The target is a DUF3634 domain-containing protein from Vibrionaceae: MEYFLAGSFIALFAYLFIDRPILLIKFKDGRLLKKKGKIPHGFLHDCEEINKRTPVNGTIKVYRNRFTPAKLVLSKGIDHKVQQRIRNVFPYKSFK

The starting binder is an antibody Fv: VH: EVQLVQSGAEVKKPGASVKVSCKASGYGSTSSIAHWVRQAPGQGLEWMGRINLYDGITNYAQKFQGRVTMTRDTSISTAYMELSRLRSDDTAVYYCARLEGDYWGQGTLVTVSS VL: QSVLTQPPSVSEAPRQRVTISCSGSSSNFEDEDVHWYQQLPGKAPKLLIYYDNQRAAGVSDRFSGSKSGTSASLAISGLQSEDEADYYCAAEFLKTGHYVFGGGTKLTVL

The site spans two helical stretches of the target, one bearing Gly42, Asp46, Glu49 and Arg53, the other Lys81, Arg85, Asn88 and Val89, along with the loop from Phe90 to Ser94. Binder residues are marked VH or VL, and numbering is sequential along each chain. All structures here are computed, so every effect on binding is a prediction rather than a measurement. Each round mutates the incumbent, the best design so far.

## Round 1: Ser32 and Asp33

VH Ser32 hydrogen-bonds to target Asp46 and the Gly42 backbone, while VL Asp33 forms salt bridges with target Lys81 and Arg85. What follows from VH Ser32→Lys with VL Asp33→Glu?

The pair is predicted to be strongly deleterious, and no reliable binding arrangement emerges. Both side chains grow longer, perhaps overshooting their partners.

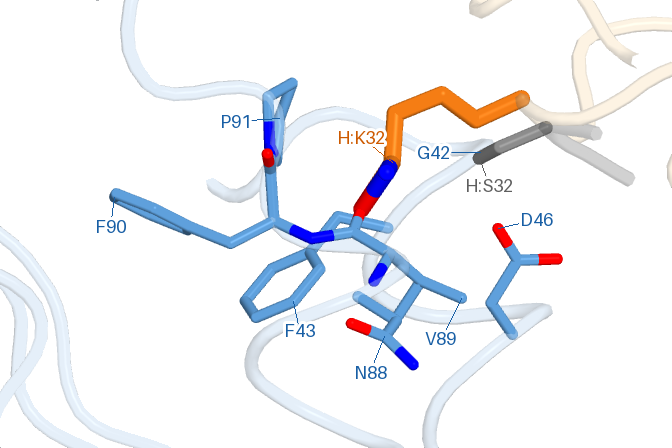
VH Ser32→Lys near target Gly42, Asp46 and Val89, with the old side chain gray, the new one orange and target residues blue. Here and below, any dashes link polar atoms that lie close in one sampled model; the text follows the consensus of the predictions, so the two can differ.

## Round 2: Two arginines

VL Tyr51 rests against target Arg53 and Arg85. How does VL Tyr51→Arg fare alongside VH Ser32→Arg, which replaces the partner of target Asp46?

A large deleterious effect is predicted, with the binder's placement uncertain. Charge repulsion at VL 51 and crowding at VH 32 are both plausible.

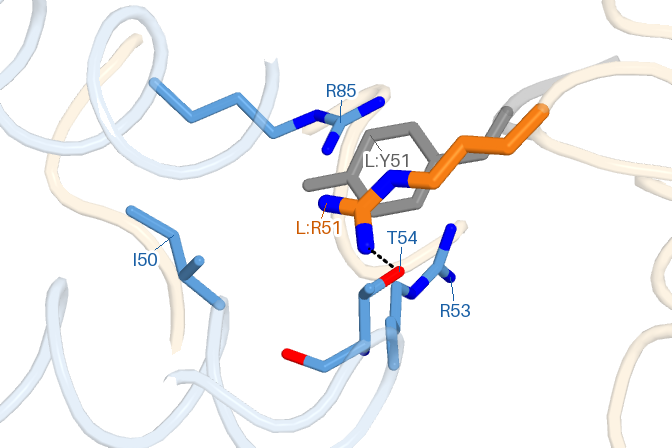
VL Tyr51→Arg beside target Ile50, Arg53, Thr54 and Arg85.

## Round 3: Arg50 and Tyr51

VH Arg50 hydrogen-bonds to the backbone of target Asn88. What if VH Arg50→Gln accompanies VL Tyr51→Glu, putting an acid beside target Arg53 and Arg85?

This is predicted to be severely deleterious and yields no dependable complex. Glutamine may fall short of the backbone, and a complementary charge may not replace the ring's broad surface.

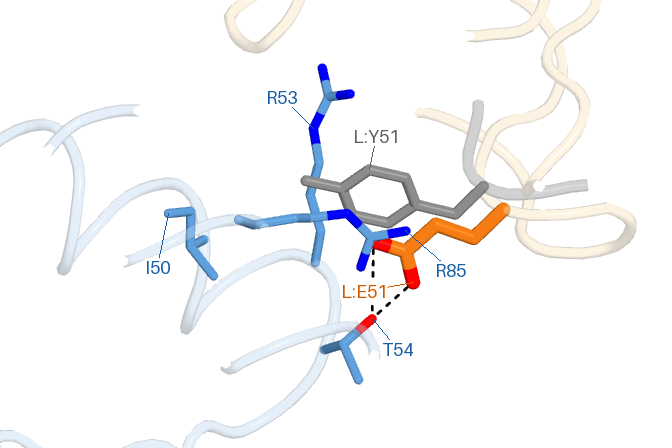
VL Tyr51→Glu with target Arg53 and Arg85.

## Round 4: Ser32 and Asp55

VH Asp55 lies against target Pro91 and Lys93 and hydrogen-bonds to the Tyr92 and Lys93 backbone. What does VH Asp55→Thr do together with VH Ser32→Arg, beside target Asp46?

The predicted effect is strongly deleterious, leaving the starting design as incumbent. The new contacts cannot be placed reliably, but threonine may accept backbone hydrogen bonds less well than a carboxylate, and arginine may crowd the helix.

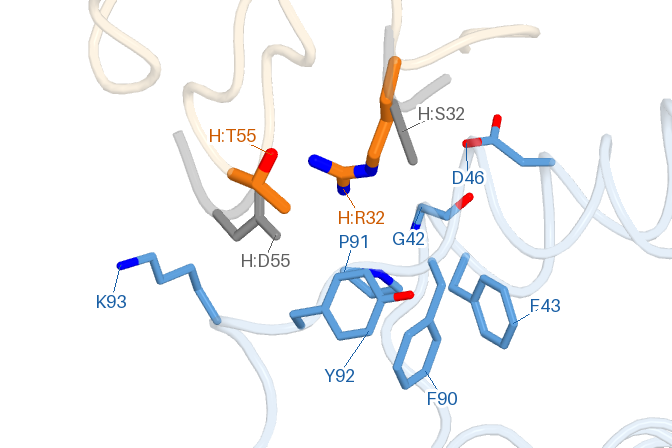
VH Ser32→Arg and Asp55→Thr with target Gly42, Asp46, Pro91, Tyr92 and Lys93.

## Round 5: Ser31 and Asn53

VH Ser31 grazes target His45 and Asp46, and VL Asn53 has no consistent partner. How do VH Ser31→Gly and VL Asn53→Ser perform?

They are predicted to be beneficial, and both carry forward. VH Gly31 touches the target only lightly, but VH Ser32 gains a hydrogen bond to the target Val89 backbone, while VH Asn52 and Tyr54 meet target Pro91 and Pro40, respectively. Meanwhile VH Asp102 loses its salt bridge to target Arg53, and VL Glu32 and Asp52 lose their bonds to target Lys81. Glycine may let the VH loops settle closer, though neither mutation is tested alone.

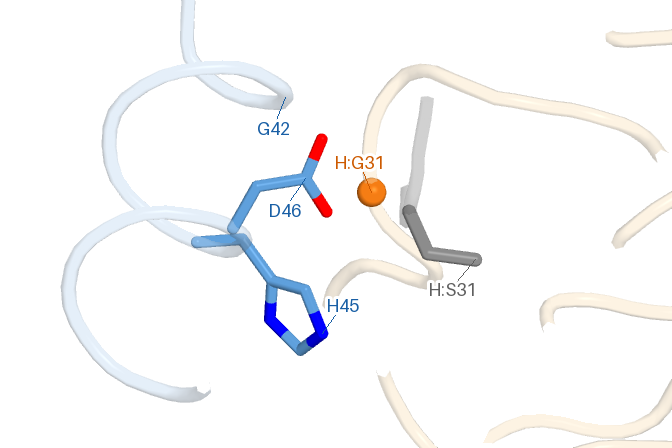
VH Ser31→Gly beside target Gly42, His45 and Asp46.

## Round 6: Threonine and tyrosine

VH Ser32 now links target Asp46 and Val89, and VL Asp33 still pairs with target Lys81 and Arg85. What comes of VH Ser32→Thr with VL Asp33→Tyr?

The combination is predicted to be highly deleterious. Threonine keeps serine's hydrogen bonds, but tyrosine merely leans on the basic pair, and VH Asn52 loses its bond to target Val89. A new salt bridge from VL Glu92 to target Arg85 apparently cannot offset the missing aspartate, the added methyl group, or both.

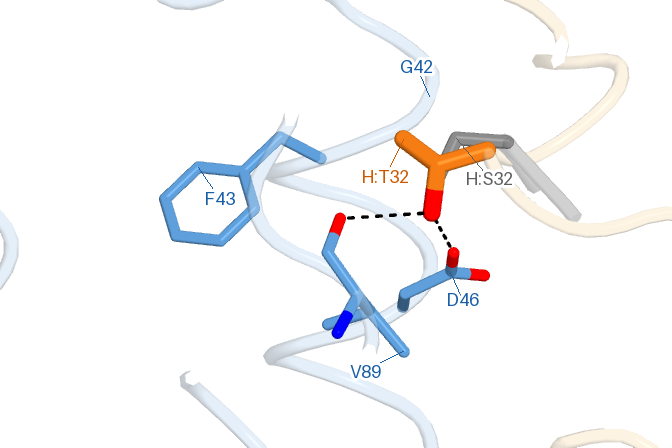
VH Ser32→Thr among target Gly42, Phe43, Asp46 and Val89.

## Round 7: Tyr51 and Thr96

VL Tyr51 contacts target Arg53 and Arg85, while VL Thr96 brushes target Asn88. What is the effect of VL Tyr51→Ala plus VL Thr96→Arg?

It is predicted to be deleterious. Neither new residue holds a contact, although VH Leu99 and VL Tyr50 gain hydrogen bonds to target Arg53. Losing the ring is a likely cost, since aromatic faces suit arginine's flat, charged tip.

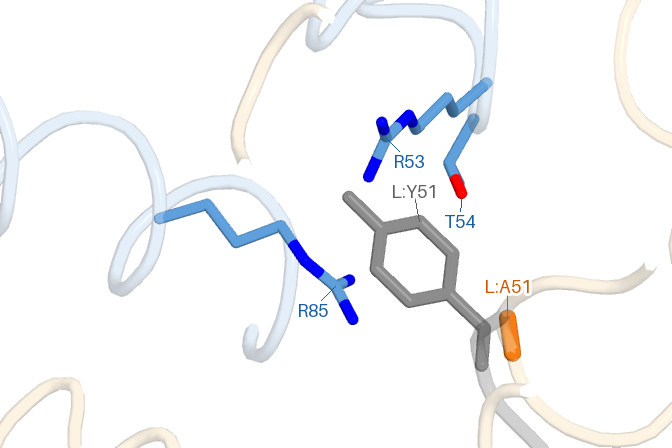
VL Tyr51→Ala near target Arg53, Thr54 and Arg85.

## Round 8: Glu100 and Gln54

VH Glu100 touches target Val89 and bonds through its backbone to target Arg53; VL Gln54 makes no lasting contact. Where do VH Glu100→Leu and VL Gln54→Asp lead?

The pair is predicted to be beneficial and joins the incumbent. Both new residues only skim target Arg53. VH Ser32 trades its bond to target Val89 for one to Phe43, and VL Glu32 regains target Lys81. These shifts explain little, but removing an acid near target Asp46 and Glu49 while adding one near Arg53 may improve the charge match.

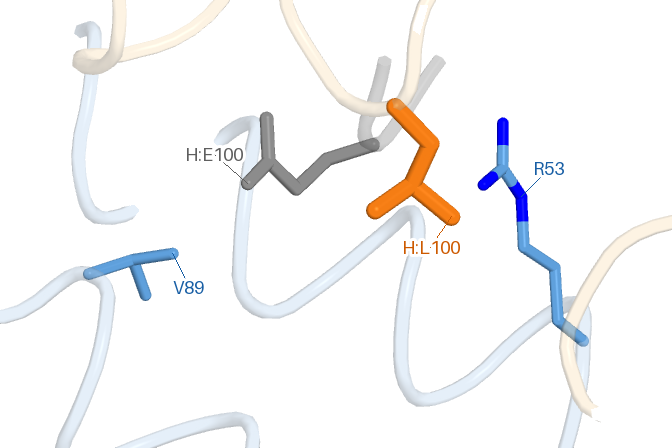
VH Glu100→Leu with target Arg53 and Val89.

## Round 9: Gly101 and Tyr51

VH Gly101 has no regular partner, whereas VL Tyr51 sits against target Arg53 and Arg85. How does VH Gly101→Pro with VL Tyr51→Leu compare?

A deleterious effect is predicted. Proline makes no stable contact, the new leucine still meets both arginines, VH Leu100 settles against target Arg53, and VL Glu32 loses its bond to target Lys81. An aliphatic side chain may suit these arginines less than a ring, though proline's share is unresolved.

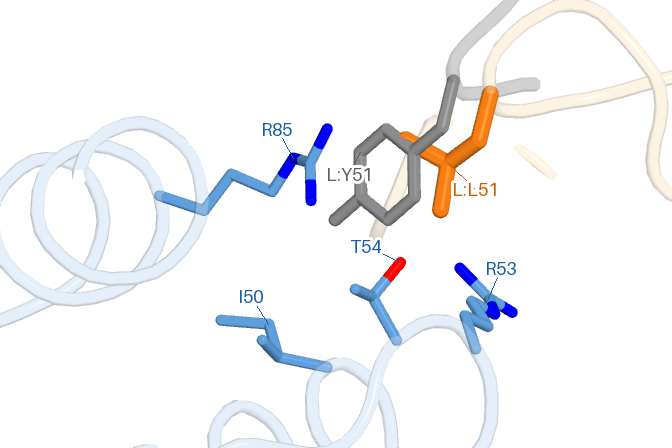
VL Tyr51→Leu beside target Ile50, Arg53, Thr54 and Arg85.

## Round 10: Asn52 and Asp52

VH Asn52 hydrogen-bonds to the target Val89 backbone and touches Pro91; VL Asp52 just reaches target Lys81. What happens with VH Asn52→Tyr and VL Asp52→Glu?

They are predicted to be strongly deleterious, and the complex becomes ill-defined. Tyrosine is probably too bulky to reproduce asparagine's close backbone bond.

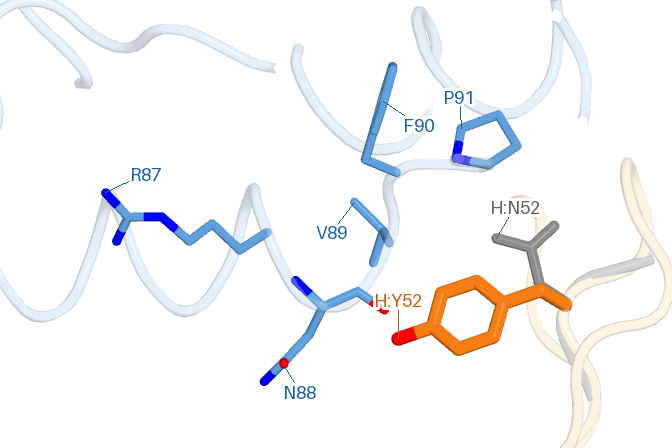
VH Asn52→Tyr near target Asn88, Val89 and Pro91.

## Round 11: Two glycines

Neither VH Gly28 nor VH Gly101 engages the target consistently. What do VH Gly28→Thr and VH Gly101→Pro bring?

Together they are predicted to be beneficial, and both are kept. Proline now rests on target Glu49, while threonine stays off the interface. Replacing flexible glycines may steady either loop. The result also casts suspicion on VL Tyr51→Leu in round 9.

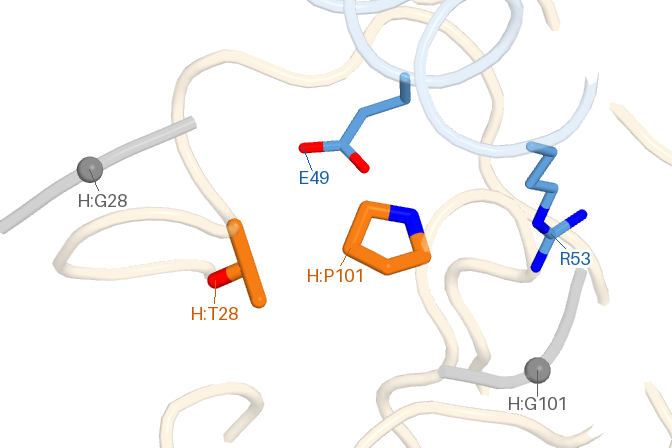
VH Gly101→Pro and Gly28→Thr with target Glu49 and Arg53.

## Round 12: Pro101 and Lys95

VH Pro101 contacts target Glu49, and VL Lys95 grazes target Gln84. How do VH Pro101→His and VL Lys95→Val fare?

The prediction is deleterious. Histidine hydrogen-bonds to target Asp46 in place of the Glu49 contact, and valine remains peripheral. Proline's shape and rigidity may be worth more than the new bond.

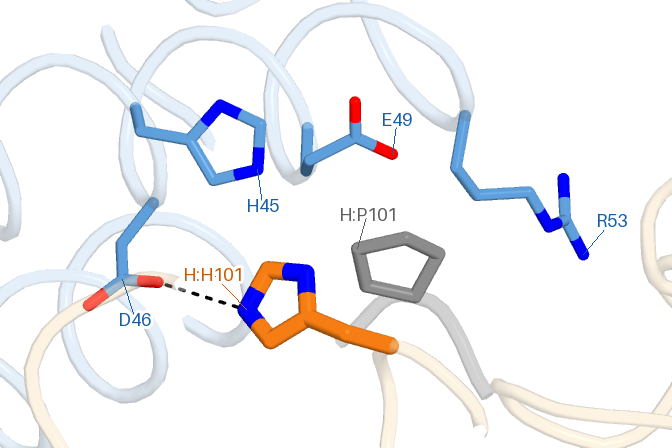
VH Pro101→His near target His45, Asp46, Glu49 and Arg53.

## Round 13: Leu100 and Asp33

VH Leu100 now nestles among target Asp46, Glu49, Ile50 and Arg53, and VL Asp33 retains its salt bridges to target Lys81 and Arg85. What results from VH Leu100→Asp with VL Asp33→Gln?

The outcome is predicted to be severely deleterious, with no trustworthy bound structure. Returning an acid to a partly acidic patch could hurt, as could removing one from the basic pair.

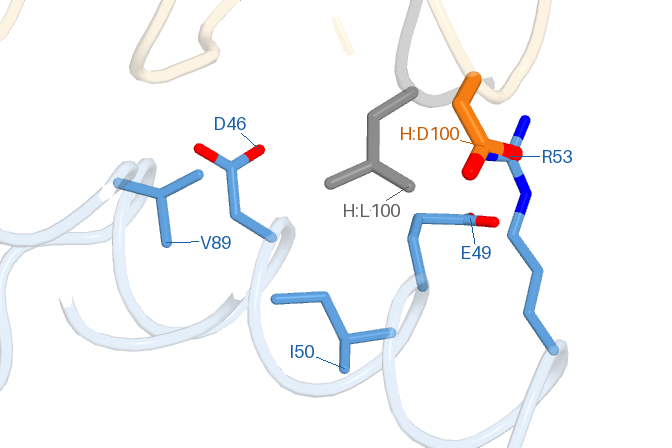
VH Leu100→Asp among target Asp46, Glu49, Ile50 and Arg53.

## Round 14: Ile57 and Lys95

VH Ile57 lies against target Lys93, while VL Lys95 lightly touches target Gln84. What about VH Ile57→Trp with VL Lys95→Glu?

These are predicted to be highly deleterious. With no settled arrangement to inspect, the cause is unclear: tryptophan may crowd the target loop, or the charge reversal may disturb CDR-L3.

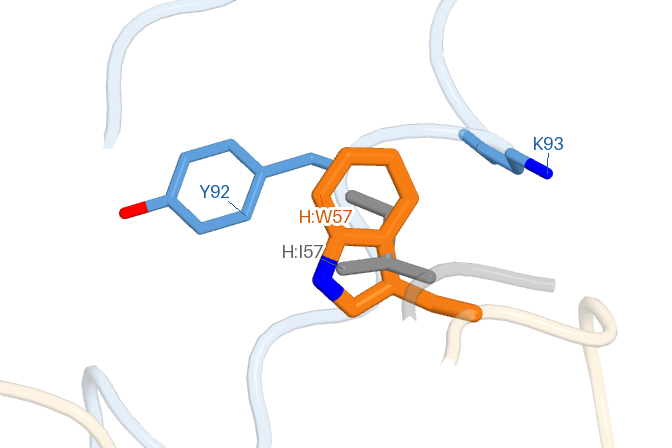
VH Ile57→Trp beside target Tyr92 and Lys93.

## Round 15: Asn52 and Pro101

VH Asn52 engages target Val89 and Pro91, and VH Pro101 meets target Glu49. What follows from VH Asn52→Ser with VH Pro101→Val?

A strongly deleterious effect is predicted. Valine keeps the Glu49 contact, but the new serine disengages. VH Ser32 loses its bonds to target Gly42 and Phe43, and VL Leu94 its bond to target Asn88, although others form to Asn88 and Arg53. Serine may be too short to anchor this region, and losing proline may also contribute.

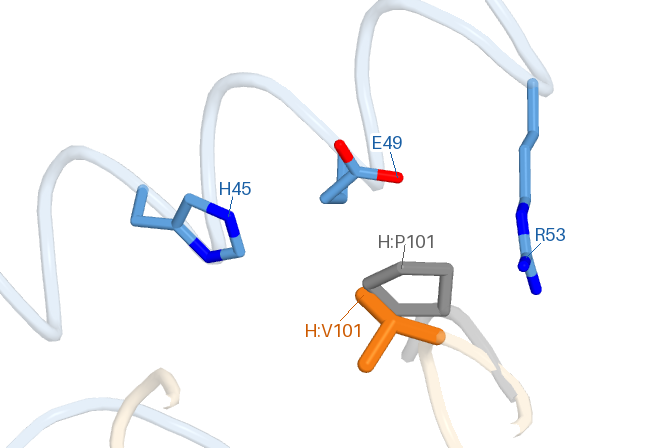
VH Pro101→Val near target His45, Glu49 and Arg53.

## The final design

The round 11 incumbent is best overall and is predicted to bind far better than the start. It carries VH Gly28→Thr, Ser31→Gly, Glu100→Leu and Gly101→Pro, with VL Asn53→Ser and Gln54→Asp.

Its sequence is: VH: EVQLVQSGAEVKKPGASVKVSCKASGYTSTGSIAHWVRQAPGQGLEWMGRINLYDGITNYAQKFQGRVTMTRDTSISTAYMELSRLRSDDTAVYYCARLLPDYWGQGTLVTVSS VL: QSVLTQPPSVSEAPRQRVTISCSGSSSNFEDEDVHWYQQLPGKAPKLLIYYDSDRAAGVSDRFSGSKSGTSASLAISGLQSEDEADYYCAAEFLKTGHYVFGGGTKLTVL

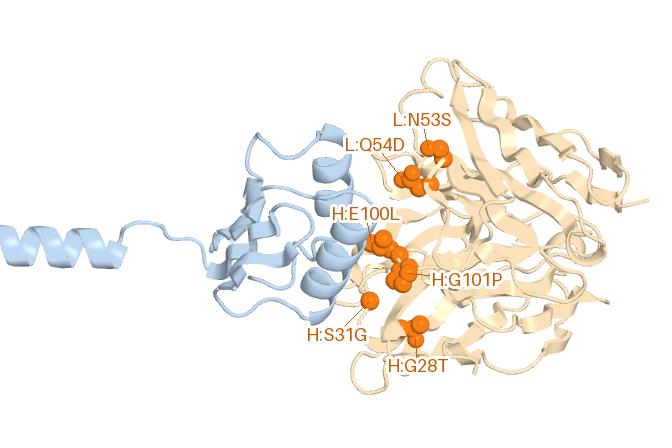
The final complex, with the target pale blue, the binder pale orange and side chains that differ from the start as orange spheres.

## What the target wants

Because mutations come in pairs, each positional preference is an inference. The predictions favor compact polar residues at VH Ser32, Asn52 and Asp55 to hydrogen-bond with the target backbone, supported by VH Arg50, Tyr54 and Ile57. On the basic side, they favor an acid at VL Asp33 for target Lys81 and Arg85, and a ring at VL Tyr51 for target Arg53 and Arg85, with VL Tyr50 and Leu94 adding packing. Around target Glu49, they favor nonpolar VH Leu100 and rigid Pro101.

They argue against enlarging VH Ser32 or Ile57, resizing VH Asn52, placing an acid at VH 100, or replacing VL Asp33 or Tyr51. The predicted gains come from keeping these anchors and adjusting the loops around them.